A helical minibinder for an acidic patch on an HD domain protein

This site on the HD domain-containing protein from Lachnobacterium bovis offers a few aromatic side chains among carboxylates, lysines and exposed loop backbone. A binder has to cover the nonpolar surface while compensating the polar groups around it for the water they lose.

Target sequence: MYEVALEIATEAHKGQKDDAGKDYINHPLKVASLCKNKKAKIVALLHDTIEDTFVTKEYLLEKKISSDIVEAVVLVTKEKGYDPVEYFTRIKNNPIAKEVKLADLTHNSDLSRIDNPNEHQINRVAKYKKQMAFLKDEIKTL

Starting binder, 78 residues: GLSPEEKREKAKIRLKDYLKFAVPEIFKLAKEIKELGKKMIENGASDDDKKEFKKLVEKFKRAVNQFIEAALDFVANQ

Predicted structure:
Amino acid sequence: MYEVALEIATEAHKGQKDDAGKDYINHPLKVASLCKNKKAKIVALLHDTIEDTFVTKEYLLEKKISSDIVEAVVLVTKEKGYDPVEYFTRIKNNPIAKEVKLADLTHNSDLSRIDNPNEHQINRVAKYKKQMAFLKDEIKTL
Amino acid sequence: GLSPEEKREKAKIRLKDYLKFAVPEIFKLAKEIKELGKKMIENGASDDDKKEFKKLVEKFKRAVNQFIEAALDFVANQ
């Protein structure tokens, strides 16, 4: 299933670039490398496909991705007008989605990859660290 | 290594998937872009509106480009 998910993510993100102009597929690959659980690695590969590409829940099911993996991908997908508290609460209550989102936030919080980070970048990382603390039950509210 | 027949069949399956899943998503995105664009023109654009509009347009662009690639690959392998 991992190889099928990698093929889907590679196709879906083809031509997409990150903020540094590098191939976007490198982000799902890095997040997967930070996950320990086998299913979490698969969700990590797919975690931006619904949000950023034509990929839908129904497409993933048609391609034989298991329903528990598809559910976790849906949970980590931000929809227009989403409530951040509800979003992170649902993720916290799903062990697979939680592991993936913590890995995602860890990768996105790495300021060592940015020379002389500006105030917006620093504030964004502070927000991500608060979200990680919430997912870990280190704080009670966002 | 794929044979011409294997390339033809793979391209056919890819186009079928894009017709079934990507084309409806492209239409949905076009509608969302239209509705938000109209709101922004009529009522002014907040910072949140601008971010959402860019996100929708980039997602639309990727989906259209991927569909075009699938369609041209299909034609090339028939």

All structures and binding effects described here come from computation, with nothing measured at the bench.

At the start, the binder's first helix sets Tyr18, Ala22 and Glu25 against target Phe54, and Phe21 against target Glu58, Tyr59 and Glu62. Its second helix runs past the target's Asp52 loop and the stretch from Glu11 to Gln16. Each mutant is made from the current lead, initially this design, and compared with it.

R62Q is predicted to bind worse. In the second helix, Arg62 lies against target Gln16 and Asp52 and hydrogen-bonds to the Asp52 backbone. Glutamine bonds to target Gln16 and the Ala12 backbone but releases Asp52, which suggests that reaching this acidic loop matters more.

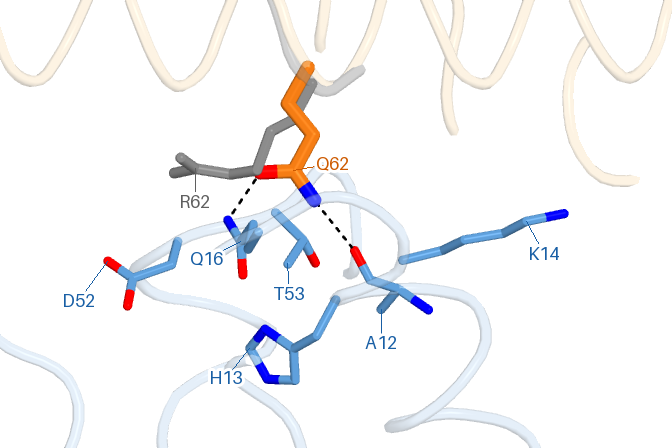
R62Q near target Ala12, Gln16 and Asp52, with the old side chain gray, the new one orange and target residues blue. Only one of the repeated predictions is pictured each time, with dashes for its possible hydrogen bonds; a bond that most other predictions lack is treated as absent in the text.

With K59S+Q66R, predicted affinity is lower. Serine gives up Lys59's contacts with target Ile50, Asp52 and Thr53. Arg66 gains a salt bridge to target Glu11, but loses Gln66's hold on Ala12 and brings positive charge beside target Lys14. Either replacement could be responsible.

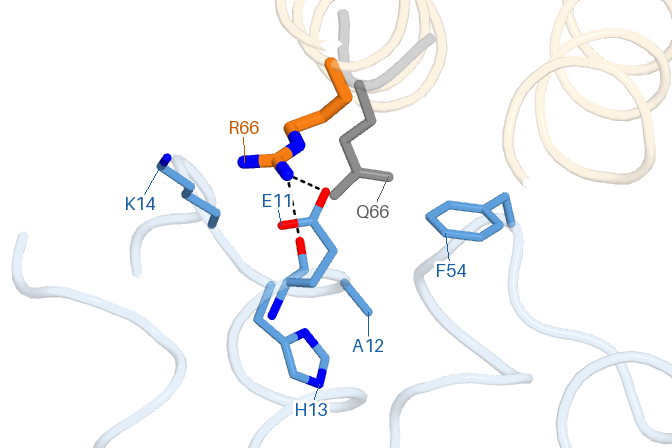
Q66R beside target Glu11, Ala12 and Lys14.

A22T reduces predicted binding. Threonine still touches target Phe54, but the binder's second helix loses polar links to target Glu11, Ile50 and Glu51. The branched side chain may nudge the binder out of position.

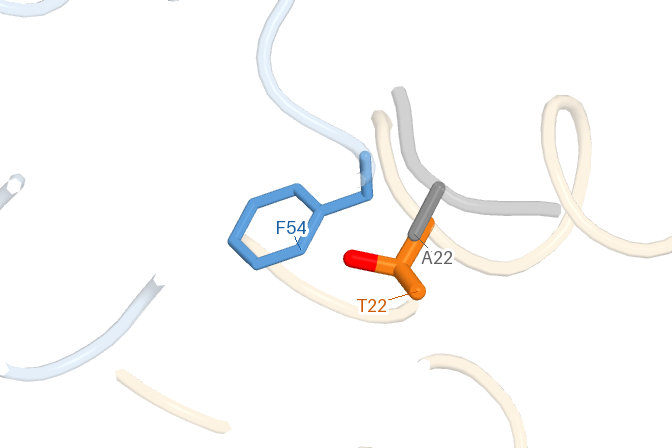
A22T next to target Phe54.

For R62E, predicted affinity is far lower. The binder can no longer be placed reliably, so its contacts are unknown. A carboxylate would probably be repelled by target Asp52, and cannot donate arginine's hydrogen bond to the backbone.

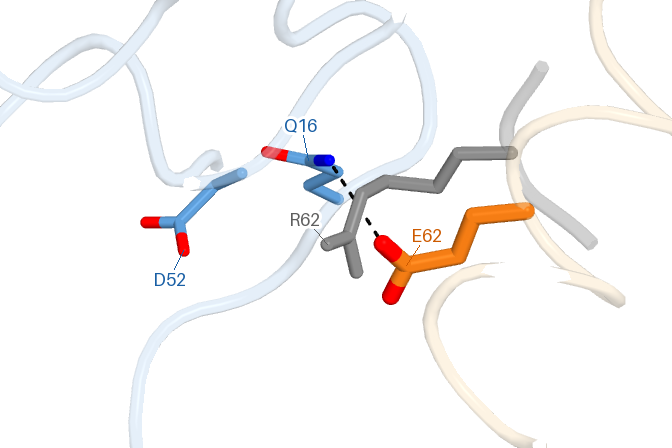
R62E with target Gln16 and Asp52.

E69L leaves predicted binding about the same. Leucine loses Glu69's salt bridge to target Lys14 and finds no lasting partner, so that pairing seems to contribute little. The replacement is not kept.

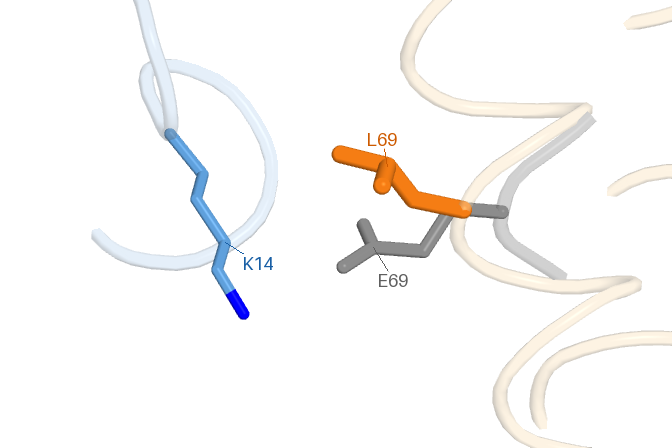
E69L near target Lys14.

G37A makes no appreciable difference to predicted affinity. Neither residue at this first-helix position engages the target, and the starting design remains the current lead.

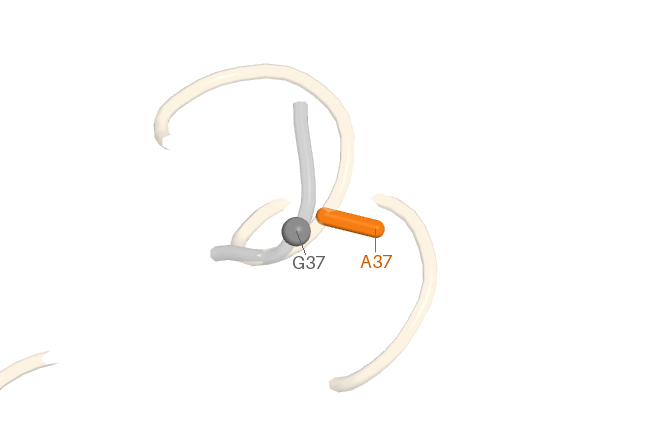
G37A, with no target residue near enough to show.

With E52Y+E58G+E69D, the modelled interface improves. Tyr52 takes over glutamate's contact with target Lys80, the shorter Asp69 keeps the salt bridge to target Lys14, and binder position 58 stays out of contact. A ring may offer the lysine chain a broader surface, but the effects cannot be separated. All three replacements pass into the current lead.

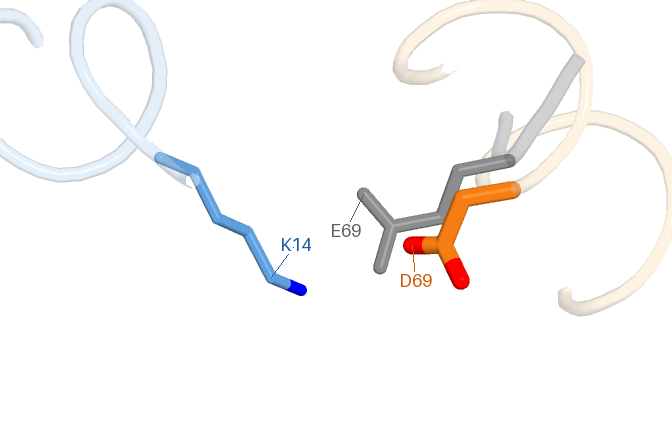
E69D beside target Lys14.

R14S+K59Y is predicted to bind far worse. Ser14 loses arginine's salt bridge to target Glu11. Tyr59 still touches target Asp52, but lacks lysine's hydrogen bonds to the Ile50 and Glu51 backbone. Removing positive charge opposite acidic groups plausibly hurts at both positions.

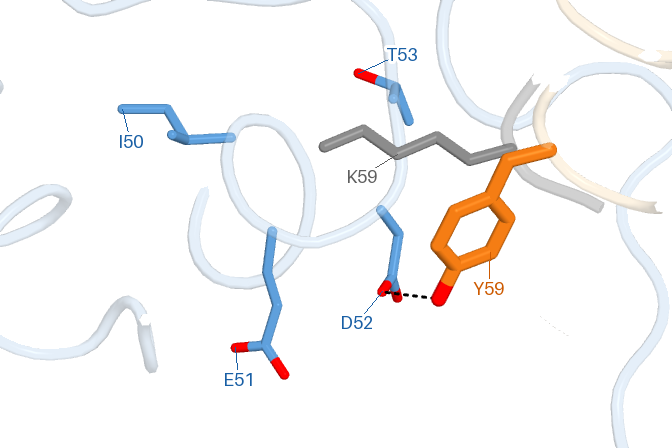
K59Y at the target segment from Ile50 to Thr53.

The modelled interface deteriorates with K20Q+E25P. Gln20 drops Lys20's salt bridge to target Glu62, while Pro25 keeps glutamate's contact with target Phe54 but loses Thr56. Proline may also distort the first helix, though its share of the loss is unclear.

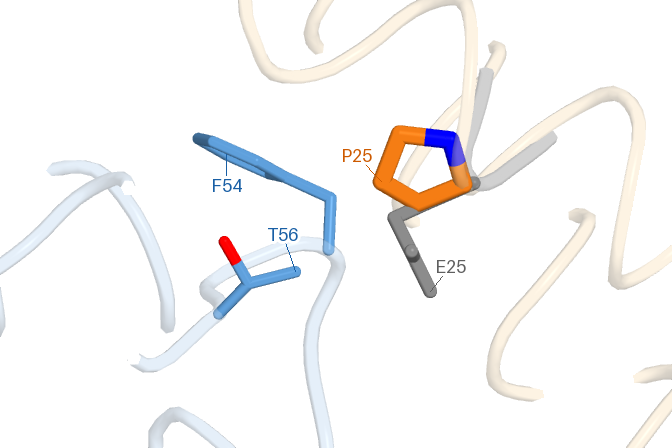
E25P near target Phe54 and Thr56.

After A63Q, predicted binding is essentially unchanged. Alanine only grazes target Phe54, whereas glutamine rests against it, but binder Lys55 loses its salt bridge to target Glu51 and Lys59 loosens its hold on the loop. Gain and loss may cancel, and Ala63 stays.

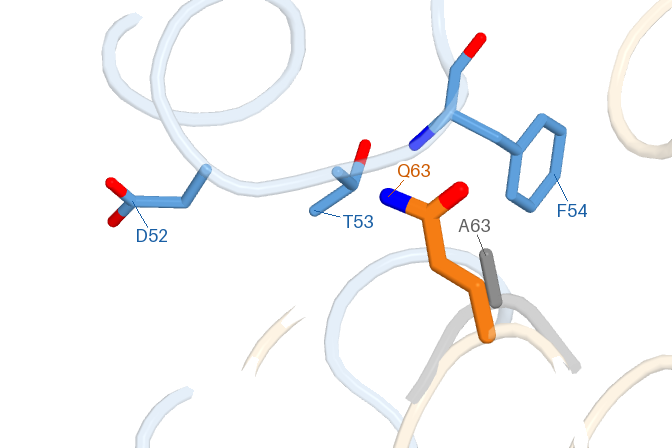
A63Q with target Asp52, Thr53 and Phe54.

F21R+K59Y sharply lowers predicted affinity. No trustworthy bound arrangement emerges, so contacts cannot explain the result. The mutant does remove both the ring that met target Tyr59 and the amine that bonded to the target's loop backbone.

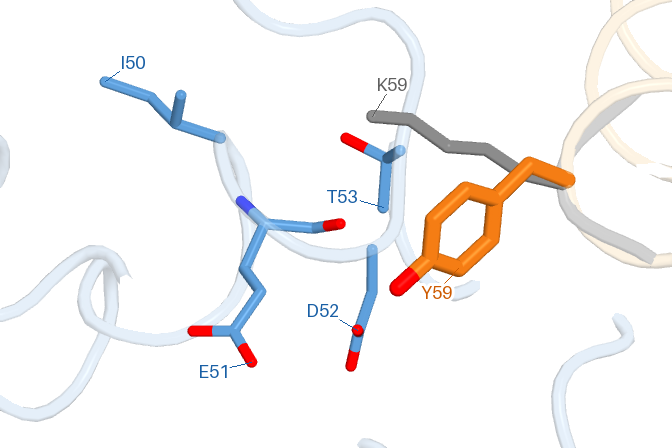
K59Y, overlaid on the earlier design's pose, near target Ile50 to Thr53.

Predicted binding is greatly reduced by K20N+A22L+K59Y. Asn20 loses the salt bridge to target Glu62, and Leu22 puts more bulk than alanine against target Phe54. Tyr59 bonds to the target backbone at Thr53 and Phe54 instead of Ile50 and Glu51. These new bonds apparently fail to offset the combined losses.

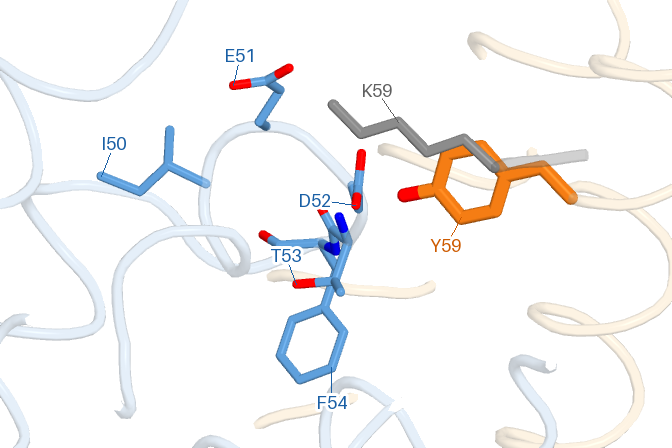
K59Y alongside target Ile50 to Phe54.

F21Y+E25M is predicted to bind better. Tyr21 preserves phenylalanine's packing and adds a hydrogen bond to target Glu62. Met25 lies on target Thr53 and Phe54, where glutamate met Phe54 and Thr56, and removes a negative charge from acidic surroundings. Either could help, and both enter the current lead.

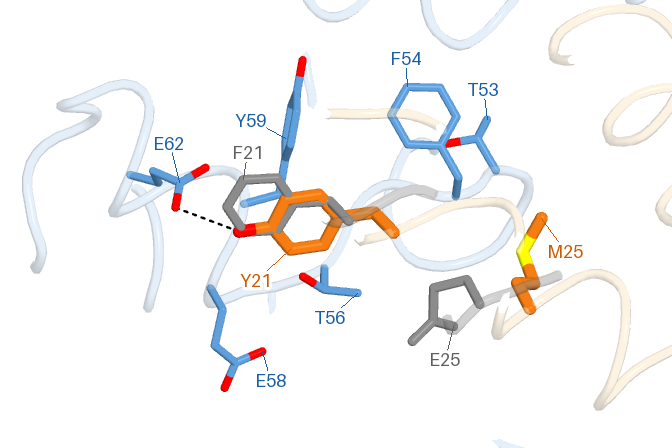
F21Y+E25M with target Thr53, Phe54, Tyr59 and Glu62.

With Y21F+Y52E, predicted affinity falls. Phe21 keeps the packing but cannot hydrogen-bond to target Glu62, and Glu52 fails to hold tyrosine's contact with target Lys80. This double reversion suggests that at least one of the tyrosines contributes.

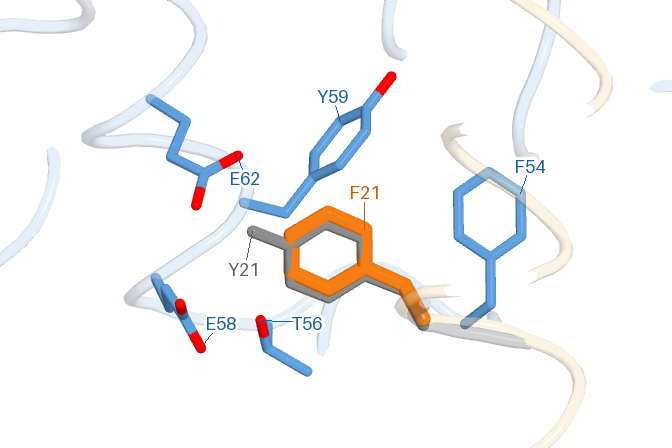
Y21F beside target Glu58, Tyr59 and Glu62.

Y21E makes the modelled interface deteriorate severely. Glutamate touches target Phe54 and Tyr59, but loses the ring's packing against Glu58 and Glu62. It also faces target Glu62 with a like charge in place of a hydrogen bond, so repulsion probably compounds the loss.

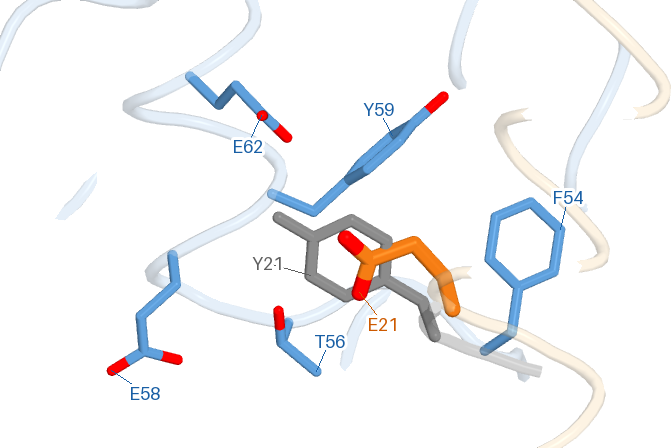
Y21E near target Phe54, Tyr59 and Glu62.

A30S+V64E has lower predicted affinity. Neither position holds a target contact before or after, so the cause is presumably indirect. More polar side chains might disturb how the binder's helices fit together, and Met25 does slip off target Thr53.

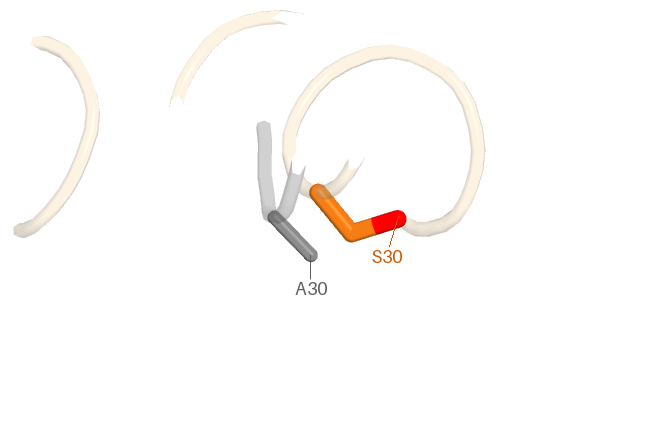
A30S, with no target residue within drawing range.

K59L+Q66W is predicted to bind much worse. Leu59 touches target Asp52 but loses lysine's bond to the Glu51 backbone. Trp66 leans on target Phe54, abandoning glutamine's bonds to the Ala12 and Lys14 backbone. Nonpolar contact seems a poor substitute for these hydrogen bonds taken together.

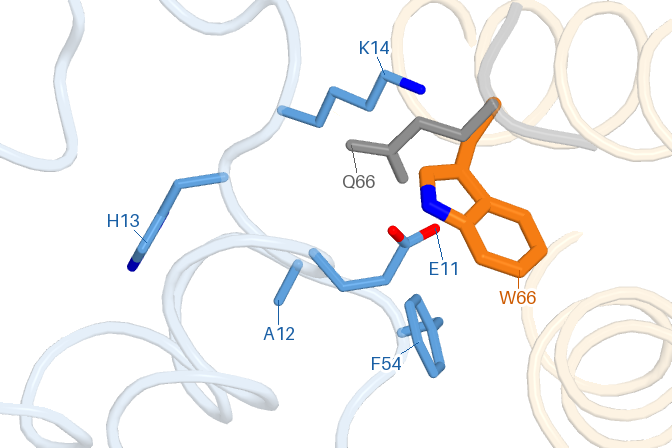
Q66W with target Ala12, Lys14 and Phe54.

With M25Y, predicted affinity is higher. Tyrosine covers target Thr53 and Phe54 as methionine did, and adds a hydrogen bond to the Asp52 backbone. That combination likely outweighs the packing that binder Lys59 loses on the same loop, and the replacement is kept.

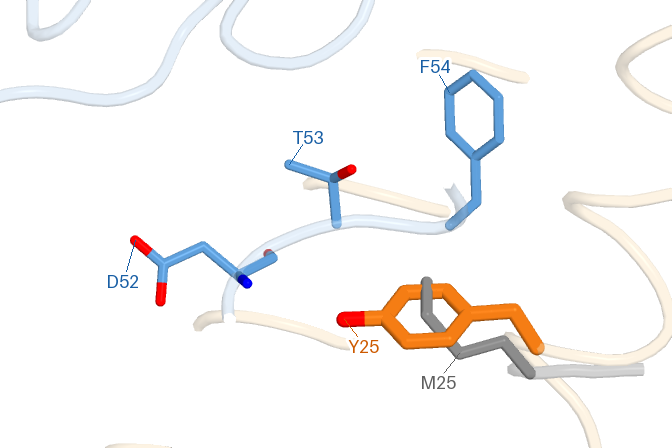
M25Y beside target Asp52, Thr53 and Phe54.

The best design overall carries F21Y+E25Y+E52Y+E58G+E69D. It is predicted to bind far better than the start, and its interface is modelled with confidence.

Final sequence: GLSPEEKREKAKIRLKDYLKYAVPYIFKLAKEIKELGKKMIENGASDDDKKYFKKLVGKFKRAVNQFIDAALDFVANQ

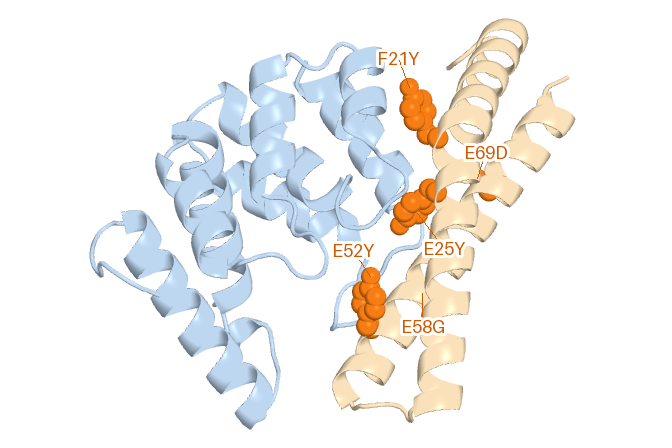
The final complex, with the target pale blue, the binder pale orange and side chains that differ from the start as orange spheres.

Against this target, the predictions favor side chains that pack and donate a hydrogen bond at once. On the binder's first helix, that means Tyr21 against target Tyr59 and Glu62, and Tyr25 over the loop from Asp52 to Phe54, with Tyr18 and a small Ala22 also covering that phenylalanine. On the second helix, they favor long polar donors that reach target backbone: Arg62 most clearly, and probably Lys59 and Gln66, which are only ever replaced alongside other residues. Binder Arg14, Lys20 and Tyr52 look worth keeping with the same caveat, while position 69 appears tolerant.

The predictions argue against acidic side chains at binder positions 21 and 62, and against threonine at 22. With less certainty, they also disfavor proline at 25, polar replacements at 30 and 64 together, and trading the donors at 59 and 66 for hydrophobic bulk.